# Side-chain replacements in a nanobody against an XRE family regulator

The site on this target, a DNA-binding XRE family transcriptional regulator from Bacteroidota, posed a problem of mixed chemistry. Its largely helical surface placed glutamates among basic, amide and hydrophobic side chains. A binder had to cover the nonpolar parts while compensating polar groups for the water they lost.

Target sequence: MLFSEKIKQLREERSMPQRLPAAELEIDTATYCKIERGDRRAKRNQVTTLSKIFKVNEEELVVLWLADQIMTLVENDKQVAAKALEIVKQNV

Starting nanobody (VHH) sequence: EVQLVESGGGLVQPGGSLTLSCAASGSISSNDSAAWYRQAPGKKRELVAGISFLNSTDYADSVKGRFTISRDNAKNSVYLQMNSLRAEDTAVYYCAVQTYARGFKEHWGQGTLVTVSS

The two are predicted to dock like this:
Amino acid sequence: MLFSEKIKQLREERSMPQRLPAAELEIDTATYCKIERGDRRAKRNQVTTLSKIFKVNEEELVVLWLADQIMTLVENDKQVAAKALEIVKQNV
Amino acid sequence: EVQLVESGGGLVQPGGSLTLSCAASGSISSNDSAAWYRQAPGKKRELVAGISFLNSTDYADSVKGRFTISRDNAKNSVYLQMNSLRAEDTAVYYCAVQTYARGFKEHWGQGTLVTVSS
Repeated sequence: MLFSEKIKQLREERSMPQRLPAAELEIDTATYCKIERGDRRAKRNQVTTLSKIFKVNEEELVVLWLADQIMTLVENDKQVAAKALEIVKQNV
Repeated sequence: EVQLVESGGGLVQPGGSLTLSCAASGSISSNDSAAWYRQAPGKKRELVAGISFLNSTDYADSVKGRFTISRDNAKNSVYLQMNSLRAEDTAVYYCAVQTYARGFKEHWGQGTLVTVSS
């Protein structure tokens, strides 16, 4: 998952333990670990908070968070997914 | 696979300037992110500057106003302009590129030494 690997990289490059973003998100460290592994999807407001914790552009994280969801949505229809995404691109 | 080669390091006096370049052997996409890190002897590697796939930049507090990251995707290159160099800027500087096609991957160069000394 692109989002989960990105937030792991951002945390590690700052030498930050998982308990710090977990505390800021008001969740336990085990739940944060699941988000970072891609076993649990962060909520939209948690993406905002993470962008503030890591001091990165929120939109950068939102793009990856949305991309992961879209990839899951089209996972079983990859043959036509590209065409569907071209149509979507013309309407957003 | 993307291979990164840094260049432009060397010896410079305090107050001087250097431009670091990072050339990619493969294509760098407008959807990739890039960064410069540095590691001084006996210290942890630290982020110096980053540029996202949205062209948003960020800088370590210690280099704001002195360093500028940029990218040229047509040349598959990332740059770090370093001005007003100080002795504490002495380090090995590393280029990194994060790619998102076919999964998240991080690619690193071998590093280029910058020495700021009288």

All structures were modelled, and every binding outcome was a prediction drawn from them, not a measurement. Numbering runs sequentially along each chain, without an antibody scheme, and residues belong to the binder unless marked as the target's. Each trial applied replacements to the running best, initially the starting design.

## Trial 1: S52G

For the S52G variant, binding was expected to be stronger than the starting design's. In CDR2, S52 had rested against target E60, which glycine only grazed. That carboxylate now accepted hydrogen bonds from S56 and the backbones of F53 and L54, while Q98 lost its bonds to target K6 and Q9. Removing the side chain probably let the loop close around the glutamate. S52G was carried forward.

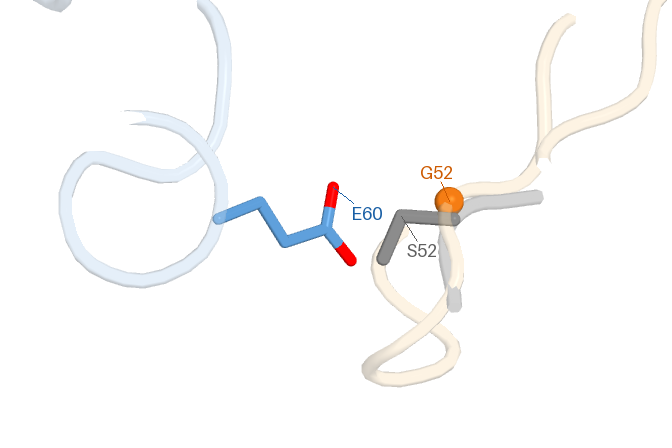
S52G beside target E60, with the old side chain gray, the new one orange and target residues blue. The close-ups each come from a single predicted structure, whose polar contacts are dashed; the discussion ignores those that don't recur across predictions.

## Trial 2: L54H/F104R

With L54H/F104R, predicted binding was greatly diminished. L54 in CDR2 had lain against target E59 and E60, and F104 in CDR3 across target E5, K6 and Q9. The variant could not be placed reliably, so its contacts were unknown. Losing hydrophobic surface or bringing arginine near a lysine could each have hurt.

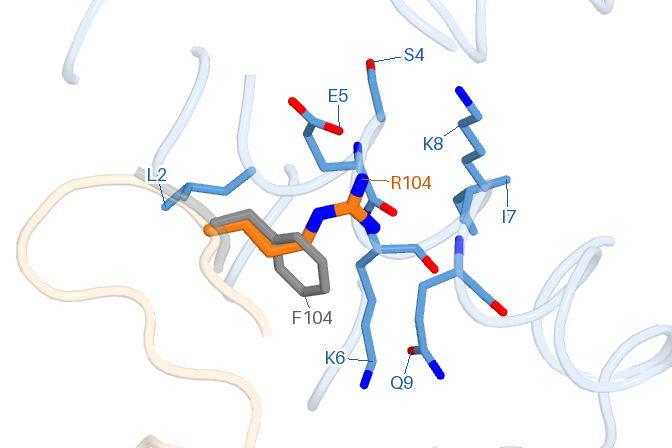
F104R, laid onto the earlier design's pose, near target residues including E5, K6 and Q9.

## Trial 3: G52D/S56Y

Mutant G52D/S56Y had diminished predicted binding. D52 hydrogen-bonded to target N57 but pressed a negative charge against target E60. Y56 still touched target N57, yet lacked serine's bond to the glutamate, and the F53 and L54 backbone bonds also disappeared. New bonds from S33 to target E60 and from Q98 to target K6 and Q9 apparently could not compensate.

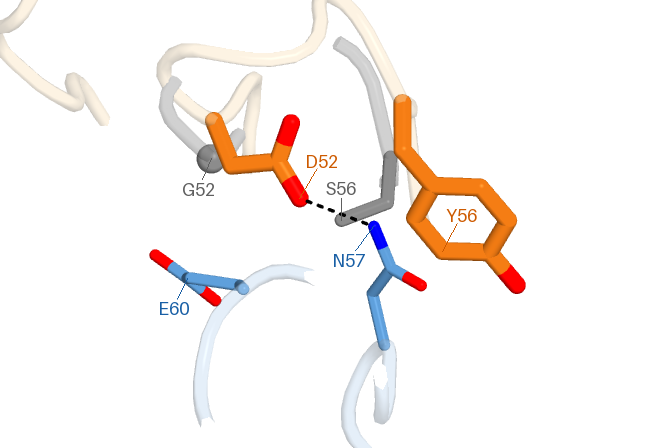
G52D/S56Y with target N57 and E60.

## Trial 4: A34M/G52S/N55G/Q98E

For A34M/G52S/N55G/Q98E, binding was expected to be weaker than the running best's. E98 turned a marginal contact with target K6 into a salt bridge, while M34 and G55 made no lasting contact. The restored S52 hydrogen-bonded to target E60, but the F53 and L54 backbone bonds were lost and S56 left target N57. This echoed trial 1 in reverse, although serine alone could not be blamed.

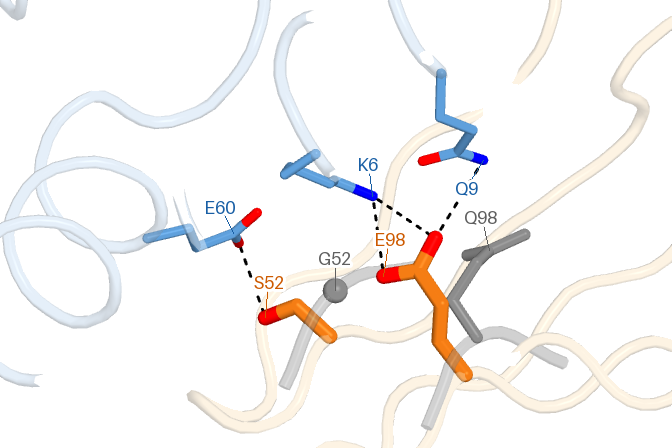
Q98E and G52S with target K6, Q9 and E60.

## Trial 5: L54Y/S56Y

In the presence of L54Y/S56Y, modelled binding appeared diminished. Y54 lay against target E59 and V63, giving up leucine's packing and backbone bond with target E60. Y56 stayed on target N57 without serine's hydrogen bond. The larger rings probably loosened the loop's hold on target E60, and the S52G design remained the running best.

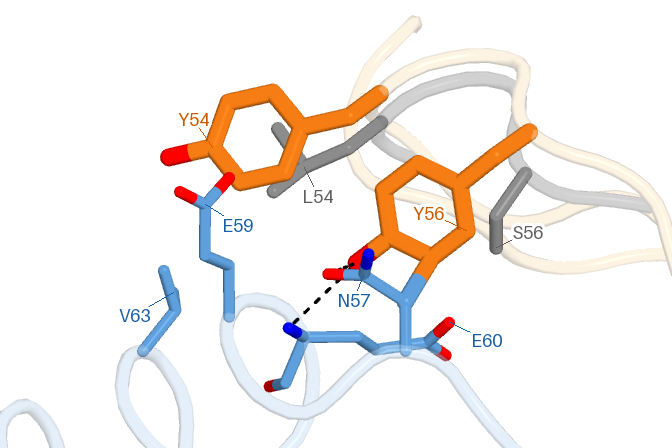
L54Y/S56Y with target N57, E59, E60 and V63.

## Trial 6: S33D/Q98N

Mutant S33D/Q98N showed enhanced predicted binding. In CDR1, S33 had only brushed target K6, whereas D33 formed a salt bridge with it, despite lying near target E60. In CDR3, the shorter amide of N98 hydrogen-bonded to target Q9, which Q98 had scarcely reached. S56 added a backbone bond to target E60, and Y100 lost a bond to target K6. The new pairings seemingly outweighed the costs, and both replacements were kept.

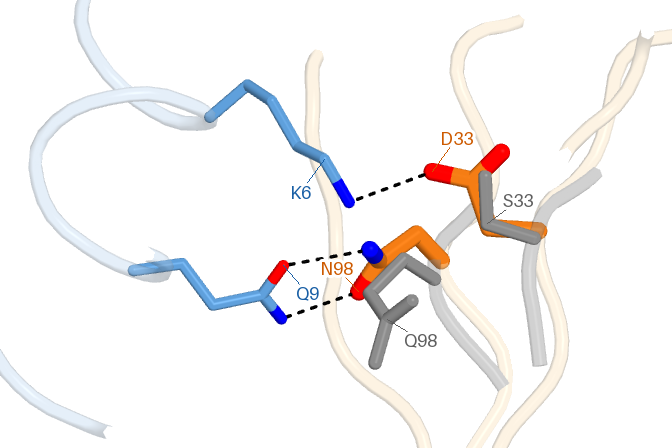
S33D/Q98N with target K6 and Q9.

## Trial 7: G52Q/L54I/N55D/Y100N

For G52Q/L54I/N55D/Y100N, binding was expected to be far weaker than the running best's. No dependable arrangement of the complex emerged. The replacements added bulk, altered branching and introduced an acid in the loop around target E60, and also removed the Y100 ring that had covered target L2 and L64. Any of these might have contributed.

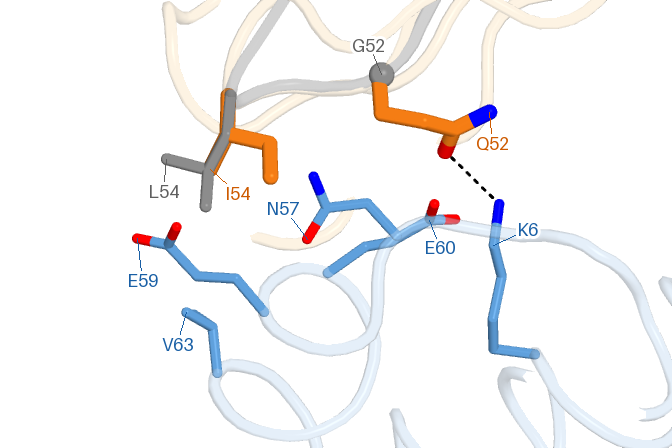
L54I and G52Q with target K6, N57, E59, E60 and V63.

## Trial 8: D33S

With D33S, computed binding to the target was diminished. The salt bridge to target K6 gave way to a glancing serine contact. This single reversion isolated a benefit from D33, suggesting that attraction to the lysine outweighed repulsion from target E60. D33 stayed.

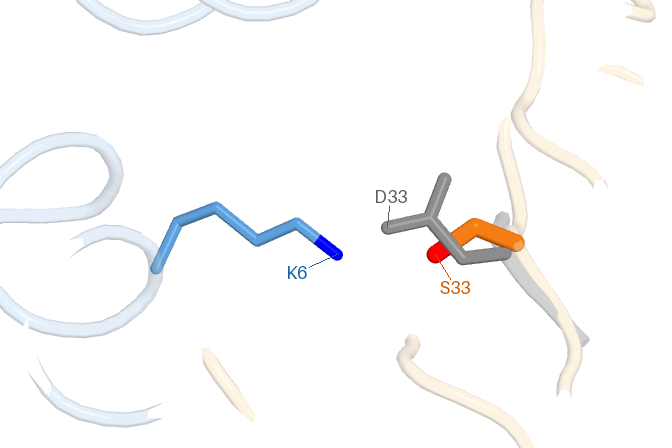
D33S beside target K6.

## Trial 9: I28V/S29T/A34M/E106F

Mutant I28V/S29T/A34M/E106F had enhanced predicted binding. The three CDR1 positions made no persistent target contact before or after, and position 106 in CDR3 only skimmed target Q9 as either residue. The contacts did not explain the gain, and no single replacement could be credited. All four entered the running best.

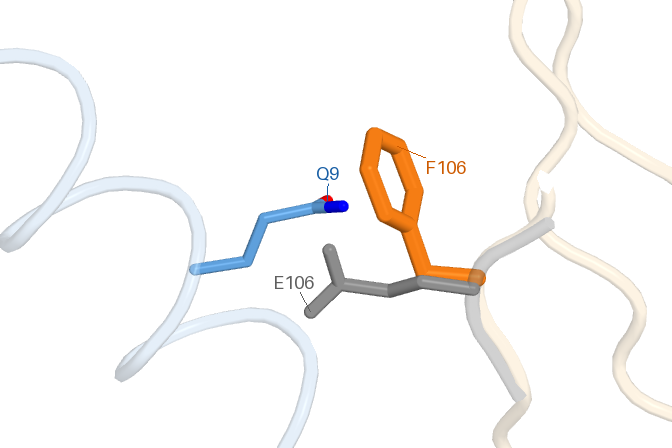
E106F beside target Q9.

## Trial 10: D33N/N98E

For the D33N/N98E variant, binding was expected to be weaker than the running best's. Neutral N33 hardly met target K6, and E98 took over the salt bridge while giving up asparagine's hydrogen bond to target Q9. An acid at 33 with an amide at 98 seemed preferable, perhaps because that arrangement gave both target side chains a partner.

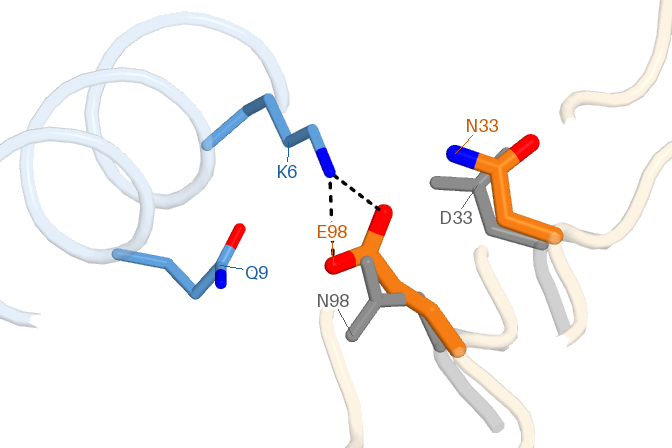
D33N/N98E with target K6 and Q9.

## Trial 11: D33Y/F53W/L54F/D58G

In the presence of D33Y/F53W/L54F/D58G, predicted binding fell sharply, and the binder's placement was uncertain. The acids that had paired with target K6 and R14 were both gone. F53, previously seated against target E60, V63 and L64, became larger, as did its neighbour L54. Lost charge pairing and crowding were both plausible causes.

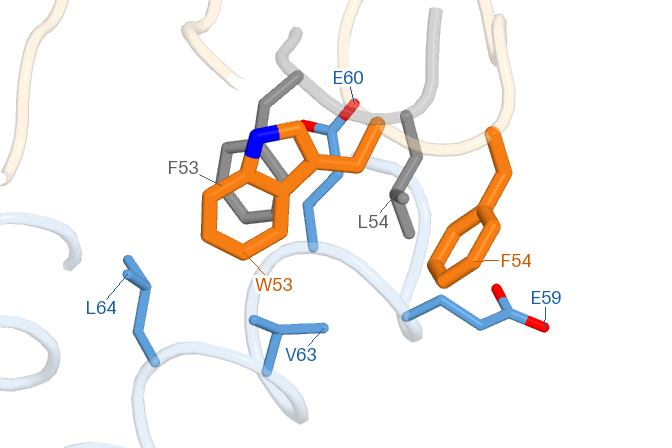
F53W and L54F with target E59, E60, V63 and L64.

## Trial 12: N55G/N98E

Mutant N55G/N98E showed diminished computed binding. G55 gained a backbone hydrogen bond to target E60, which N55 had only grazed, and E98 again exchanged the bond to target Q9 for a salt bridge with target K6. With D33 present, another acid may have added little, or glycine may have made CDR2 too flexible.

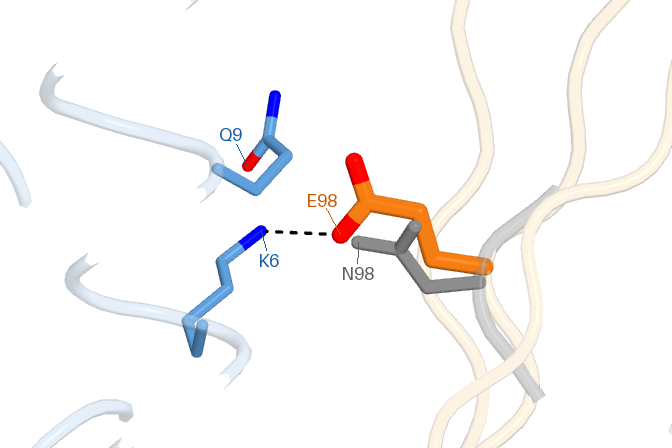
N98E with target K6 and Q9.

## Trial 13: L54H/N55Y

For L54H/N55Y, binding was expected to be much weaker than the running best's. H54 retained leucine's packing and backbone bond and added a hydrogen bond to target E59. Y55, like asparagine, stayed at the fringe of target E60. These contacts did not account for so large a drop.

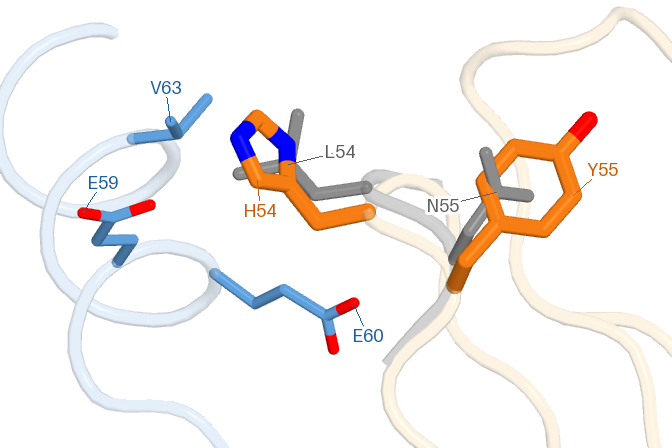
L54H/N55Y with target E59, E60 and V63.

## Trial 14: D58Y

With D58Y, modelled binding appeared essentially unaffected. This CDR2 position traded a salt bridge with target R14 for packing against the same residue. Aromatic rings can lie favorably against arginine, so one interaction may have substituted for the other. The running best kept D58.

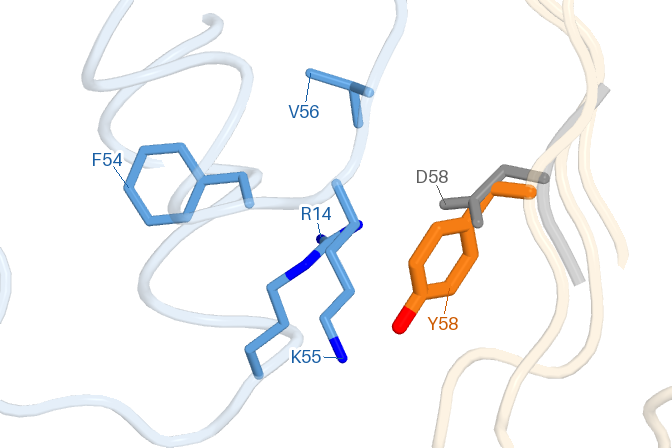
D58Y with the target's R14, F54, K55 and V56.

## Trial 15: G52E/F104M

Mutant G52E/F104M had greatly diminished predicted binding. E52 formed a salt bridge with target K6 but crowded the like-charged target E60, which lost its bond to the F53 backbone. M104 still covered target E5, K6 and Q9. Y100 left target L2 and bonded to target K6, while S56 bonded to target N57. Disruption of CDR2 was a plausible cause, though losing the aromatic ring could also have mattered.

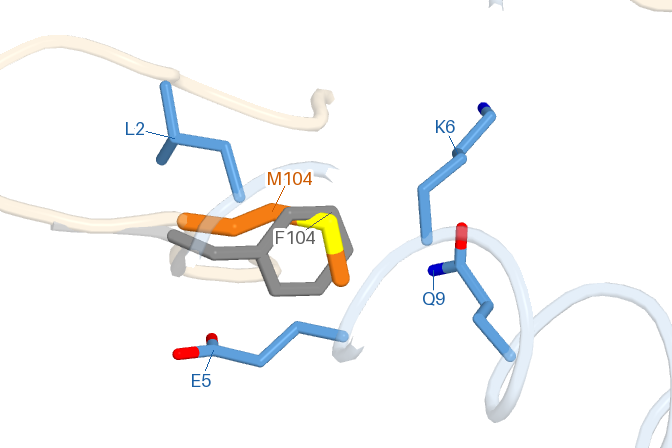
F104M with target L2, E5, K6 and Q9.

## Trial 16: V28I/G52D/N98Q/F106E

For V28I/G52D/N98Q/F106E, binding was expected to be far weaker than the running best's. The modelled complex was too uncertain to assign contacts. Beforehand, V28 and F106 had made little or no contact, N98 had bonded to target Q9, and G52 had left room beside target E60. Filling that space with an acid may have contributed.

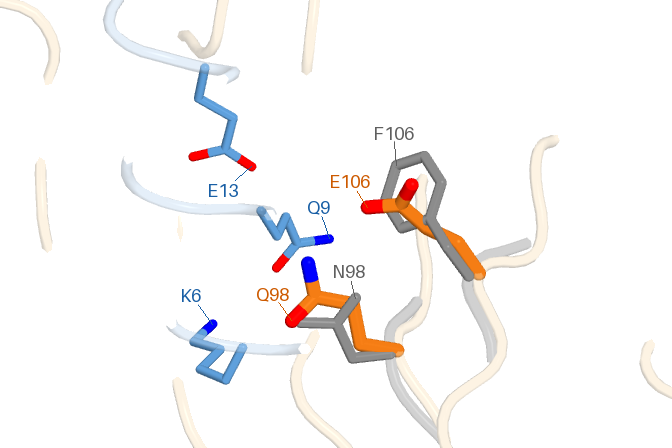
N98Q and F106E, laid onto the earlier design's pose, with target K6, Q9 and E13.

## Trial 17: G52D/D58N/N98Q/F106R

In the presence of G52D/D58N/N98Q/F106R, predicted binding was diminished. Q98 kept the bond to target Q9, but N58 lost hold of target R14. Unlike phenylalanine, R106 bonded to target Q9 and formed a salt bridge with target E13, albeit near the positive target K6. Y100 and F104 also gained contacts.

D52 again bonded to target N57 and pressed against target E60, which lost its backbone bonds from F53, L54 and S56. The losses in CDR2 probably outweighed the additions in CDR3.

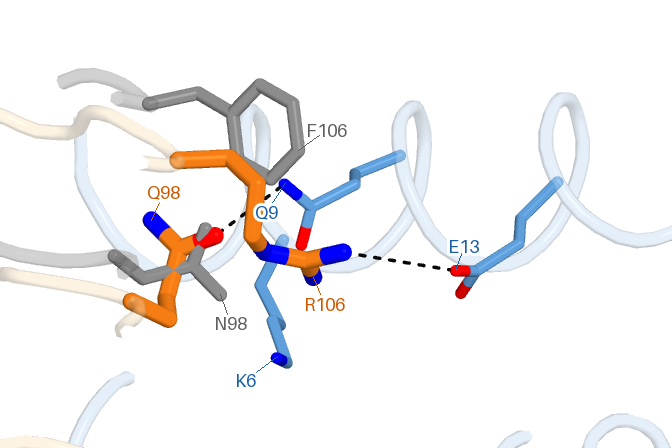
F106R and N98Q with target K6, Q9 and E13.

## The overall best: I28V/S29T/S33D/A34M/S52G/Q98N/E106F

The overall best was the design from trial 9, which also carried the replacements from trials 1 and 6. It was predicted to bind far better than the starting nanobody, and its interface was modelled with confidence.

Final sequence: EVQLVESGGGLVQPGGSLTLSCAASGSVTSNDDMAWYRQAPGKKRELVAGIGFLNSTDYADSVKGRFTISRDNAKNSVYLQMNSLRAEDTAVYYCAVNTYARGFKFHWGQGTLVTVSS

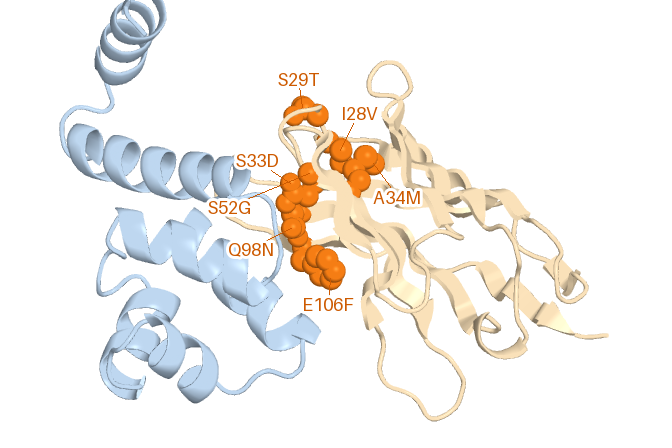
The final complex, with the target pale blue, the binder pale orange and side chains that differ from the start as orange spheres.

## What this target wanted from a binder

The predictions favored a CDR2 loop that held target E60 through S56 and the backbones of F53 and L54. Glycine at 52 seemed to make room for this, and every variant that put a side chain back fared worse, though always alongside other replacements. They also favored aspartate at 33, opposite target K6. Asparagine at 98 supplied a partner for target Q9, although its benefit was never isolated. Position 58 could meet target R14 about equally well with aspartate or tyrosine.

Around these polar contacts, the favored design kept hydrophobic or aromatic side chains: F53 against target V63 and L64, L54 along target E59 and E60, Y100 over target L2 and L64, and F104 across target E5, K6 and Q9. Framework Y37, never varied, hydrogen-bonded to target E13.

The predictions argued against bulk or negative charge at 52. On the evidence of combined replacements only, they also disfavored rings at 54 and 56, glutamate at 98, and replacing F53, Y100 or F104. An added salt bridge or hydrogen bond did not by itself signal improvement, particularly when the backbone bonds to target E60 were lost along the way.